The target is an Agenet domain-containing protein from Myrtoideae, possibly a single domain of it.

Target sequence: MRFLPGQEVEIASKEEGLIGSYYVATIVKYIQNEFYLVQYKELLREDESGPLTEVIRGEDIRPTPPAKSLPTAAGFAMLDRVDALYNDGWWTGRITGKEGSTYIVHFENSGERLAFLDSDLRMHLEWINSNWIATTRRRTLLPQKQNID

Starting minibinder: MITFAEAMRRLGLEGDSSNPRPRALIRKMMRKGLVSVTEDLEFIFDPRRLTDQQIIIIKAVAEAYGLRIIEVR

In silico complex, binder last:
Amino acid sequence: MRFLPGQEVEIASKEEGLIGSYYVATIVKYIQNEFYLVQYKELLREDESGPLTEVIRGEDIRPTPPAKSLPTAAGFAMLDRVDALYNDGWWTGRITGKEGSTYIVHFENSGERLAFLDSDLRMHLEWINSNWIATTRRRTLLPQKQNID
Amino acid sequence: MITFAEAMRRLGLEGDSSNPRPRALIRKMMRKGLVSVTEDLEFIFDPRRLTDQQIIIIKAVAEAYGLRIIEVR
């Protein structure tokens, strides 16, 4: 069993409309066969009486990202992959501008550019084979896999 | 105007548990008055009051359950 009751985690979505998002949840319990019951931090159940719960496969669950994802005094650089806090979750985009402590983030899925304070941003990390991996800034400049398009 | 739950009931989908995260976001947008559901099972909203991602979420839910979209100005 990989995740423990009470552990704070993030839920990735493969659903249309939520691609590129991570929603914070807590593990309620392990069920079986890599399925977990989770309780969302910000999302409410249908009758709004309490937090939304959901049965989620472990492959769509990741731990809370490490502190190294947090902003530093050096800030973020152009084209850094970042997660921005909005719509009650973390949404992946890229830095495309800066005005003081406010960054412009471009979101590929929506095409929009929105401004965020550095406190609402973090470096985007991938959770792969139980490791936190930074993705390269060159993804948009140097395509990595051409046979998938 | 009706609730999203009432819309699902009229669509014959009472008790449907699919898409819980997008639906929770829709309910929050409805609580804030940013989107409504009409008696004719249409999402109605002013697109200037929403982000493009929020509109994508509304459209994804509309497509999933067969609601129509009305954008007002």

Every structure and every effect on binding described here comes from computation, not from experiment.

What happens when the binder takes Arg21→His and Gln54→Tyr? The pair is predicted to weaken binding, so the starting sequence remains the working design. Arg21, in helix 2, hydrogen-bonds to the target's Tyr40 and Ala12 backbone and forms a salt bridge with its Glu54. The shorter histidine still lies against the target's Leu18, Tyr40 and Leu43 but makes none of those polar links. In helix 3, the new tyrosine trades a hydrogen bond to the target's Asn87 for one to Asp88.

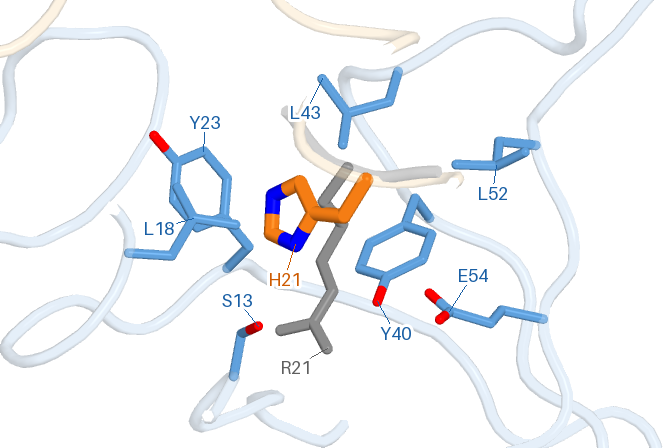
Arg21→His near the target's Tyr40, Leu43 and Glu54, with the old side chain gray, the new one orange and target residues blue. Throughout, dashed lines are the polar contacts of just the one model drawn; the discussion ignores those that don't recur across predictions.

How do Thr51→Asn and Gln53→Leu fare? They rank far lower, and the binder cannot be placed reliably on the target. Thr51, in a loop, only grazes the target, whereas Gln53, in helix 3, rests against the target's Tyr86, Trp91 and Ser110 and hydrogen-bonds to its Gly17 backbone. Leucine has no polar tip for that bond, making it the likelier cause.

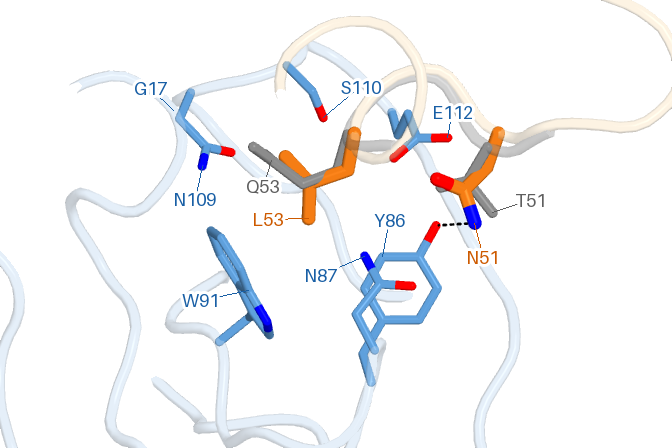
Gln53→Leu and Thr51→Asn with the target's Gly17, Tyr86, Trp91 and Ser110.

What about Lys28→Glu with Gln54→Ala? The calculation strongly disfavors them, again without a dependable model of the complex. Lys28, in helix 2, forms a salt bridge with the target's Asp88, so glutamate would put like charges together. Alanine also removes the amide that bonds to the target's Asn87. Either loss could matter.

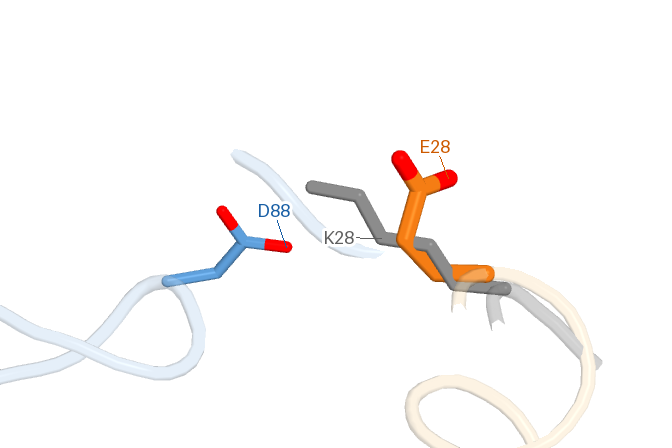
Lys28→Glu beside the target's Asp88.

Do Thr51→Arg and Ala60→Val change the ranking? It stays about level, and neither is kept. The long arginine reaches the target's Leu114, while valine, in helix 3, sits against its Glu16 as alanine does. The binder's Gln54 and Ile57 lose some packing, which may offset any gain.

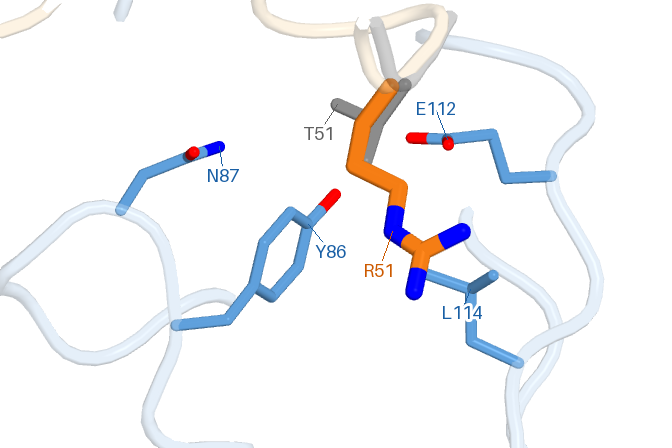
Thr51→Arg with the target's Tyr86, Asn87, Glu112 and Leu114.

What follows from Pro22→Met and Gln53→Tyr? This is a much poorer predicted binder. Methionine, in helix 2, extends proline's contact with the target's Leu18 to Glu15 and Gly17, and tyrosine adds the target's Phe107 and Asn109. However, position 53 loses its hydrogen bonds to the target's Gly17 and Glu112, and the binder's Gln54 lets go of Asn87. Extra surface apparently does not make up for these bonds.

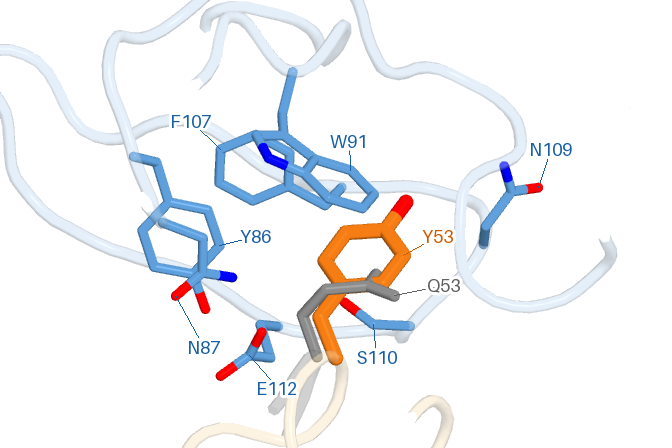
Gln53→Tyr among the target's Tyr86, Trp91, Phe107 and Asn109.

Where do Pro22→Leu and Arg27→Glu leave the design? Predicted binding is essentially unchanged, and the working design stays as it is. Arg27, in helix 2, hydrogen-bonds to the backbone of the target's Leu44 and Arg45. Glutamate gives that up and brings a negative charge near the target's Glu46. Leucine adds contact with the target's Gly17 and might compensate, but the contacts do not clearly explain the tie.

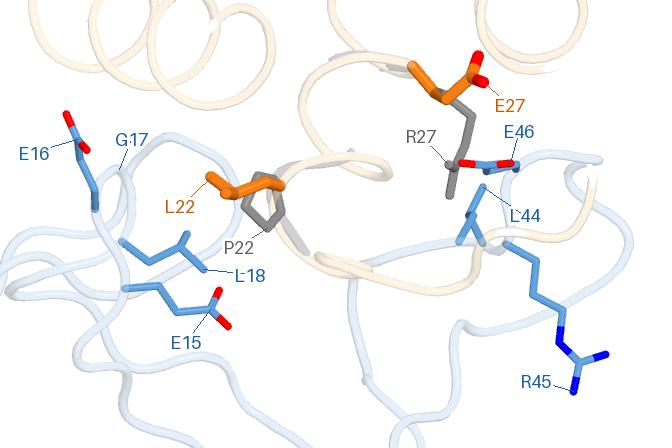
Arg27→Glu and Pro22→Leu with the target's Gly17, Leu18, Leu44, Arg45 and Glu46.

What is the effect of Arg23→Tyr and Lys28→Asn? Together they are predicted to diminish binding sharply. Arg23, in helix 2, pairs with the target's Glu46, while tyrosine finds no lasting partner. Asparagine hydrogen-bonds to the target's Asp88 and Glu42 backbone, and the binder's Lys32 takes over the salt bridge to Asp88. Even so, removing positive charge from a helix facing acidic residues is probably costly.

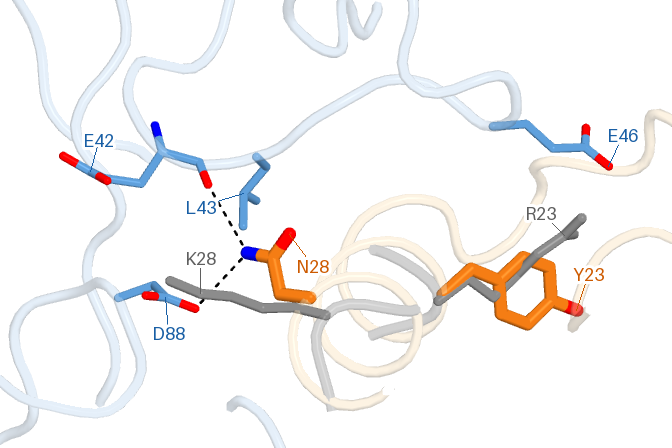
Lys28→Asn and Arg23→Tyr with the target's Glu42, Glu46 and Asp88.

How does the calculation treat Arg21→Val with Arg23→His? It disfavors them heavily. Valine fits against the target's Leu18, Tyr23, Tyr40 and Leu43, but cannot make arginine's hydrogen bonds or its salt bridge to the target's Glu54. Histidine loses the link to the target's Glu46, so this step also strips charged contacts from helix 2.

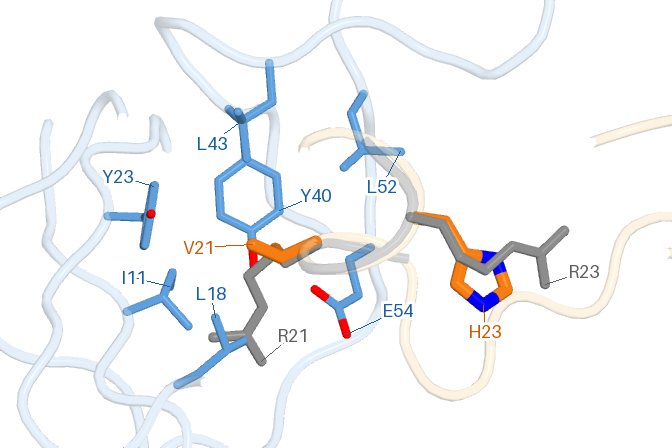
Arg21→Val and Arg23→His with the target's Leu18, Tyr23, Tyr40 and Glu54.

What do Arg31→Lys and Ile57→Asn do? The variant ranks lower. Lysine, in helix 2, preserves the salt bridge to the target's Glu48, though not arginine's packing against it. Ile57, in helix 3, covers the target's Gly17 and Leu18, whereas the polar asparagine only brushes Gly17. Lost packing at either site could explain the drop.

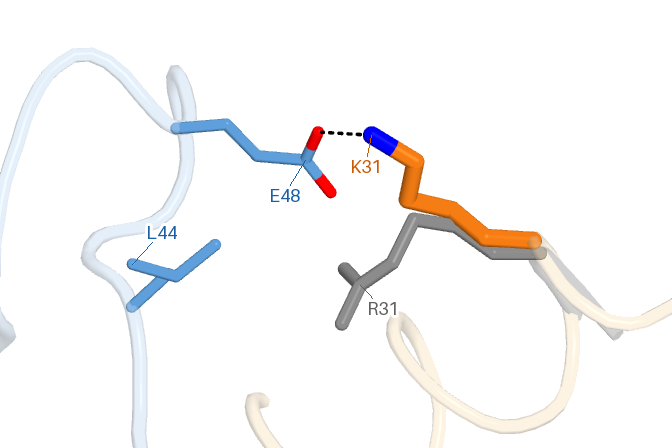
Arg31→Lys near the target's Leu44 and Glu48.

How do Arg21→Ala and Gln54→Met compare with the working design? They are predicted to weaken binding greatly. Alanine makes none of arginine's polar links and hardly reaches the target's Leu18, Leu43 and Leu52. Methionine cannot reproduce the hydrogen bond to the target's Asn87, and the binder's Gln53 loses its bond to the target's Gly17. Both helices seem to lose their hold.

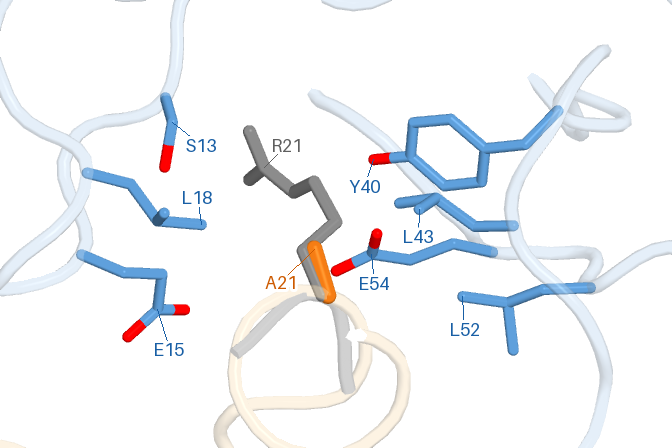
Arg21→Ala with the target's Leu18, Tyr40, Leu43 and Glu54.

What comes of Pro20→Leu and Asp52→Gln? The pair is predicted to strengthen binding and becomes the working design. Asp52, in helix 3, hydrogen-bonds through its backbone to the target's Glu112, but also holds a negative charge close to it. Neutral glutamine keeps the bond and the packing, presumably without the repulsion. Leucine, in helix 2, meets the target's Leu52 and Glu54 as proline does and may fit them better. The two contributions cannot be separated.

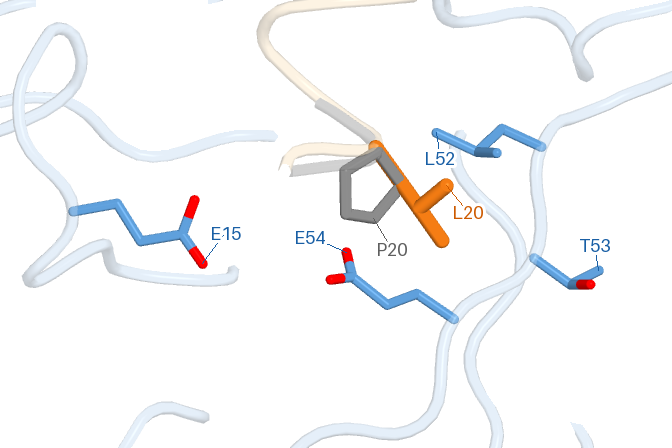
Pro20→Leu against the target's Leu52 and Glu54.

On this new background, what do Arg27→Glu and Lys28→Arg give? They rank far lower. Arginine retains the salt bridge to the target's Asp88, while glutamate again drops the backbone bonds to its Leu44 and Arg45 and crowds the charge of its Glu46. That looks like the cause, yet Arg27→Glu was tolerated alongside Pro22→Leu, so its cost may depend on context, or Arg28 may share the blame.

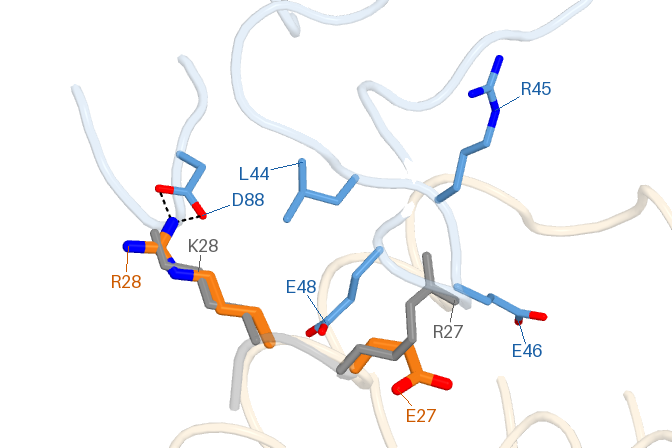
Arg27→Glu and Lys28→Arg with the target's Leu44, Arg45, Glu46 and Asp88.

What happens with Arg27→Phe and Gln53→Arg? The result is a far poorer predicted binder. Phenylalanine lies against the target's Glu46 and Glu48 but cannot bond to the nearby backbone. Arg53 keeps the hydrogen bond to the target's Gly17 and contact with Trp91, yet loses Tyr86, Ser110 and Glu112. The Gly17 bond alone therefore seems insufficient.

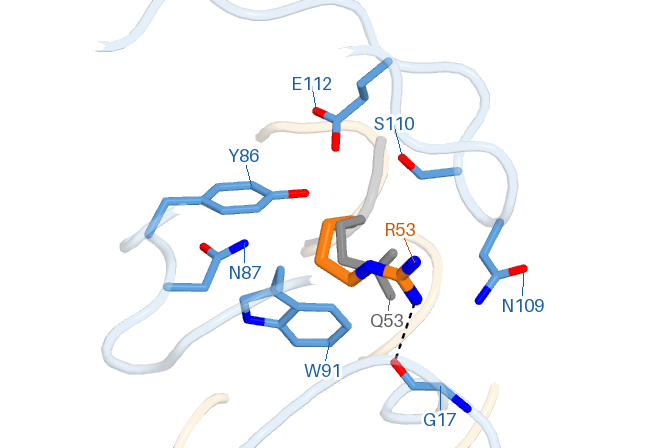
Gln53→Arg with the target's Gly17, Tyr86, Trp91, Ser110 and Glu112.

How are Ala5→Leu and Pro22→Ala received? The calculation favors them, and both join the working design. Leucine, in helix 1, offers a larger side chain to the target's Glu46, which alanine already touches. Ala22 has less contact with the target's Leu18 than proline, while the binder's Arg27 gains packing with the target's Glu48, and Ile57 with Trp91. The binder may settle a little differently, though the contacts do not show which substitution helps.

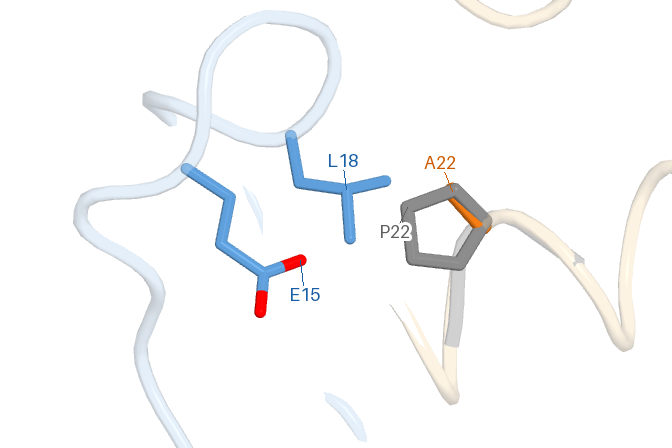
Pro22→Ala near the target's Glu15 and Leu18.

What do Arg23→Leu and Gln53→Trp bring? Predicted binding falls steeply. Leucine loses the salt bridge to the target's Glu46. Tryptophan, like tyrosine before it, reaches the target's Phe107 and Asn109, but the bond to Gly17 disappears, as does the one between the binder's Gln54 and the target's Asn87. A large ring here may disturb its neighbor's position.

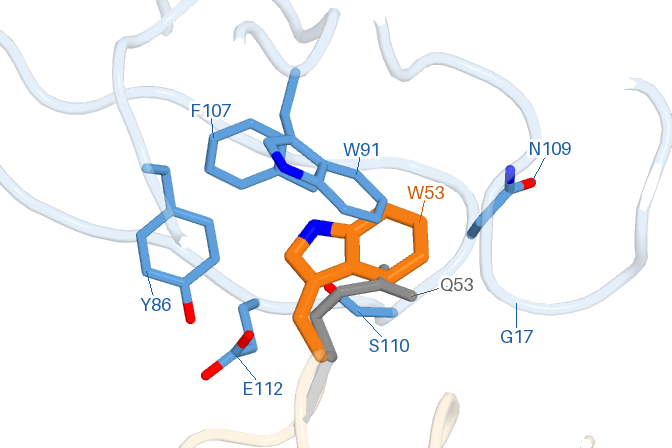
Gln53→Trp among the target's Tyr86, Trp91, Phe107 and Asn109.

How does the design respond to Leu25→Pro and Gln52→Lys? It ranks much lower. Leu25 nestles against the target's Tyr23 and Leu43, while proline scarcely meets Leu43 and may distort helix 2. Lysine keeps glutamine's contacts with the target's Glu112, so proline is the stronger suspect, although the binder's Gln53 also loses packing.

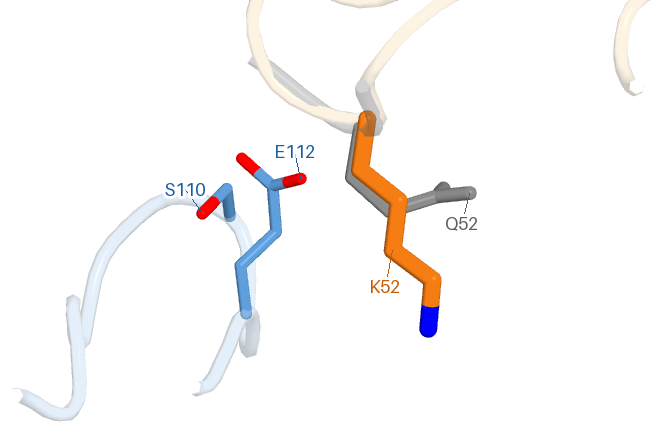
Gln52→Lys beside the target's Ser110 and Glu112.

What about Leu20→Trp with Arg23→Asn? These are predicted to diminish binding. Tryptophan maintains contact with the target's Leu52 and Glu54, and its backbone gains a hydrogen bond to Glu15. Asparagine, like the other replacements for Arg23, makes no steady contact, and the missing salt bridge to the target's Glu46 probably outweighs that gain.

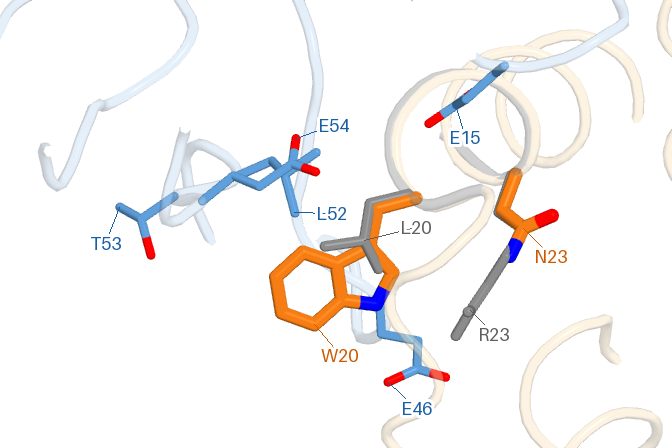
Leu20→Trp and Arg23→Asn with the target's Glu15, Glu46, Leu52 and Glu54.

Where do Met8→Ile and Arg21→Phe rank? They fall far below the working design. Isoleucine, in helix 1, makes fuller contact with the target's Glu46 than methionine does. Phenylalanine sits among the target's Leu18, Tyr23, Tyr40 and Leu43 without bonding to Ala12, Tyr40 or Glu54. As with histidine and valine, filling this site appears not to replace arginine's polar links.

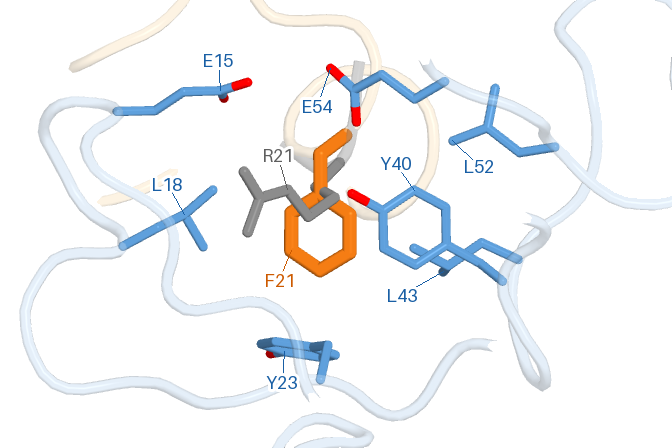
Arg21→Phe among the target's Leu18, Tyr23, Tyr40, Leu43 and Glu54.

What results from Arg31→Asn and Gln52→Arg? The calculation sees little difference, and neither is carried forward. Asparagine exchanges the salt bridge to the target's Glu48 for a hydrogen bond. Arginine keeps the backbone bond to the target's Glu112 and adds contact with Ser110. A loss and a gain may cancel, or both positions may be tolerant.

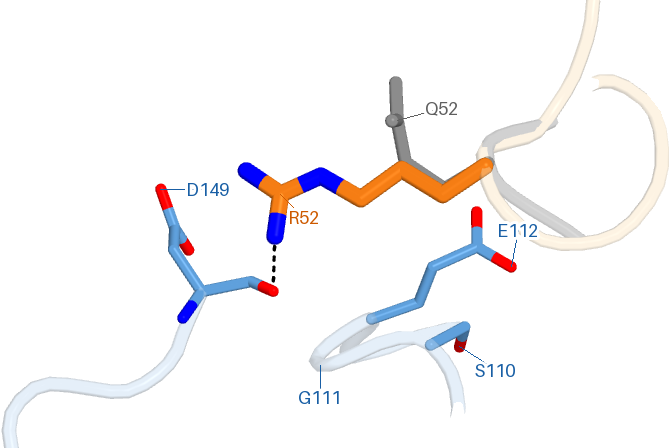
Gln52→Arg with the target's Ser110 and Glu112.

The best design overall carries Ala5→Leu, Pro20→Leu, Pro22→Ala and Asp52→Gln. It is a far better predicted binder than the starting sequence, and its interface is modelled with confidence.

Final sequence: MITFLEAMRRLGLEGDSSNLRARALIRKMMRKGLVSVTEDLEFIFDPRRLTQQQIIIIKAVAEAYGLRIIEVR

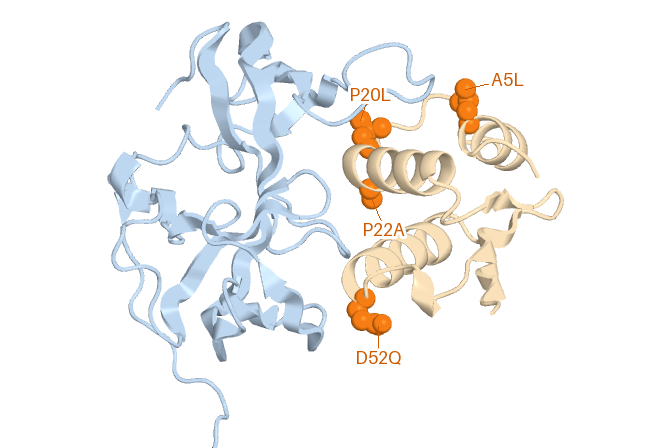
The final complex, with the target pale blue, the binder pale orange and side chains that differ from the start as orange spheres.

Since every step changes a pair of residues, preferences at single positions are inferences. The predictions favor a positively charged helix 2 facing the target's acidic residues: Arg21 at Glu54, Arg23 and Arg27 at Glu46, Lys28 at Asp88 and, less critically, Arg31 at Glu48. Arg21 stands out for combining charge, hydrogen bonds and packing. The favored design also has leucines at binder positions 5, 20 and 25, against the target's Glu46, Leu52 and Tyr23 respectively, and a small alanine at 22.

In helix 3, the predictions favor Gln53, which bonds to the target's Gly17 while fitting against Tyr86, Trp91 and Ser110. They also favor keeping Gln54 for the target's Asn87 and the nonpolar Ile57 for its Leu18 and Trp91, with a non-acidic residue at 52 beside its Glu112. They argue against replacing Arg21 or Gln53 with hydrophobic bulk, removing the charge at 23 or 28, and placing proline in the middle of helix 2.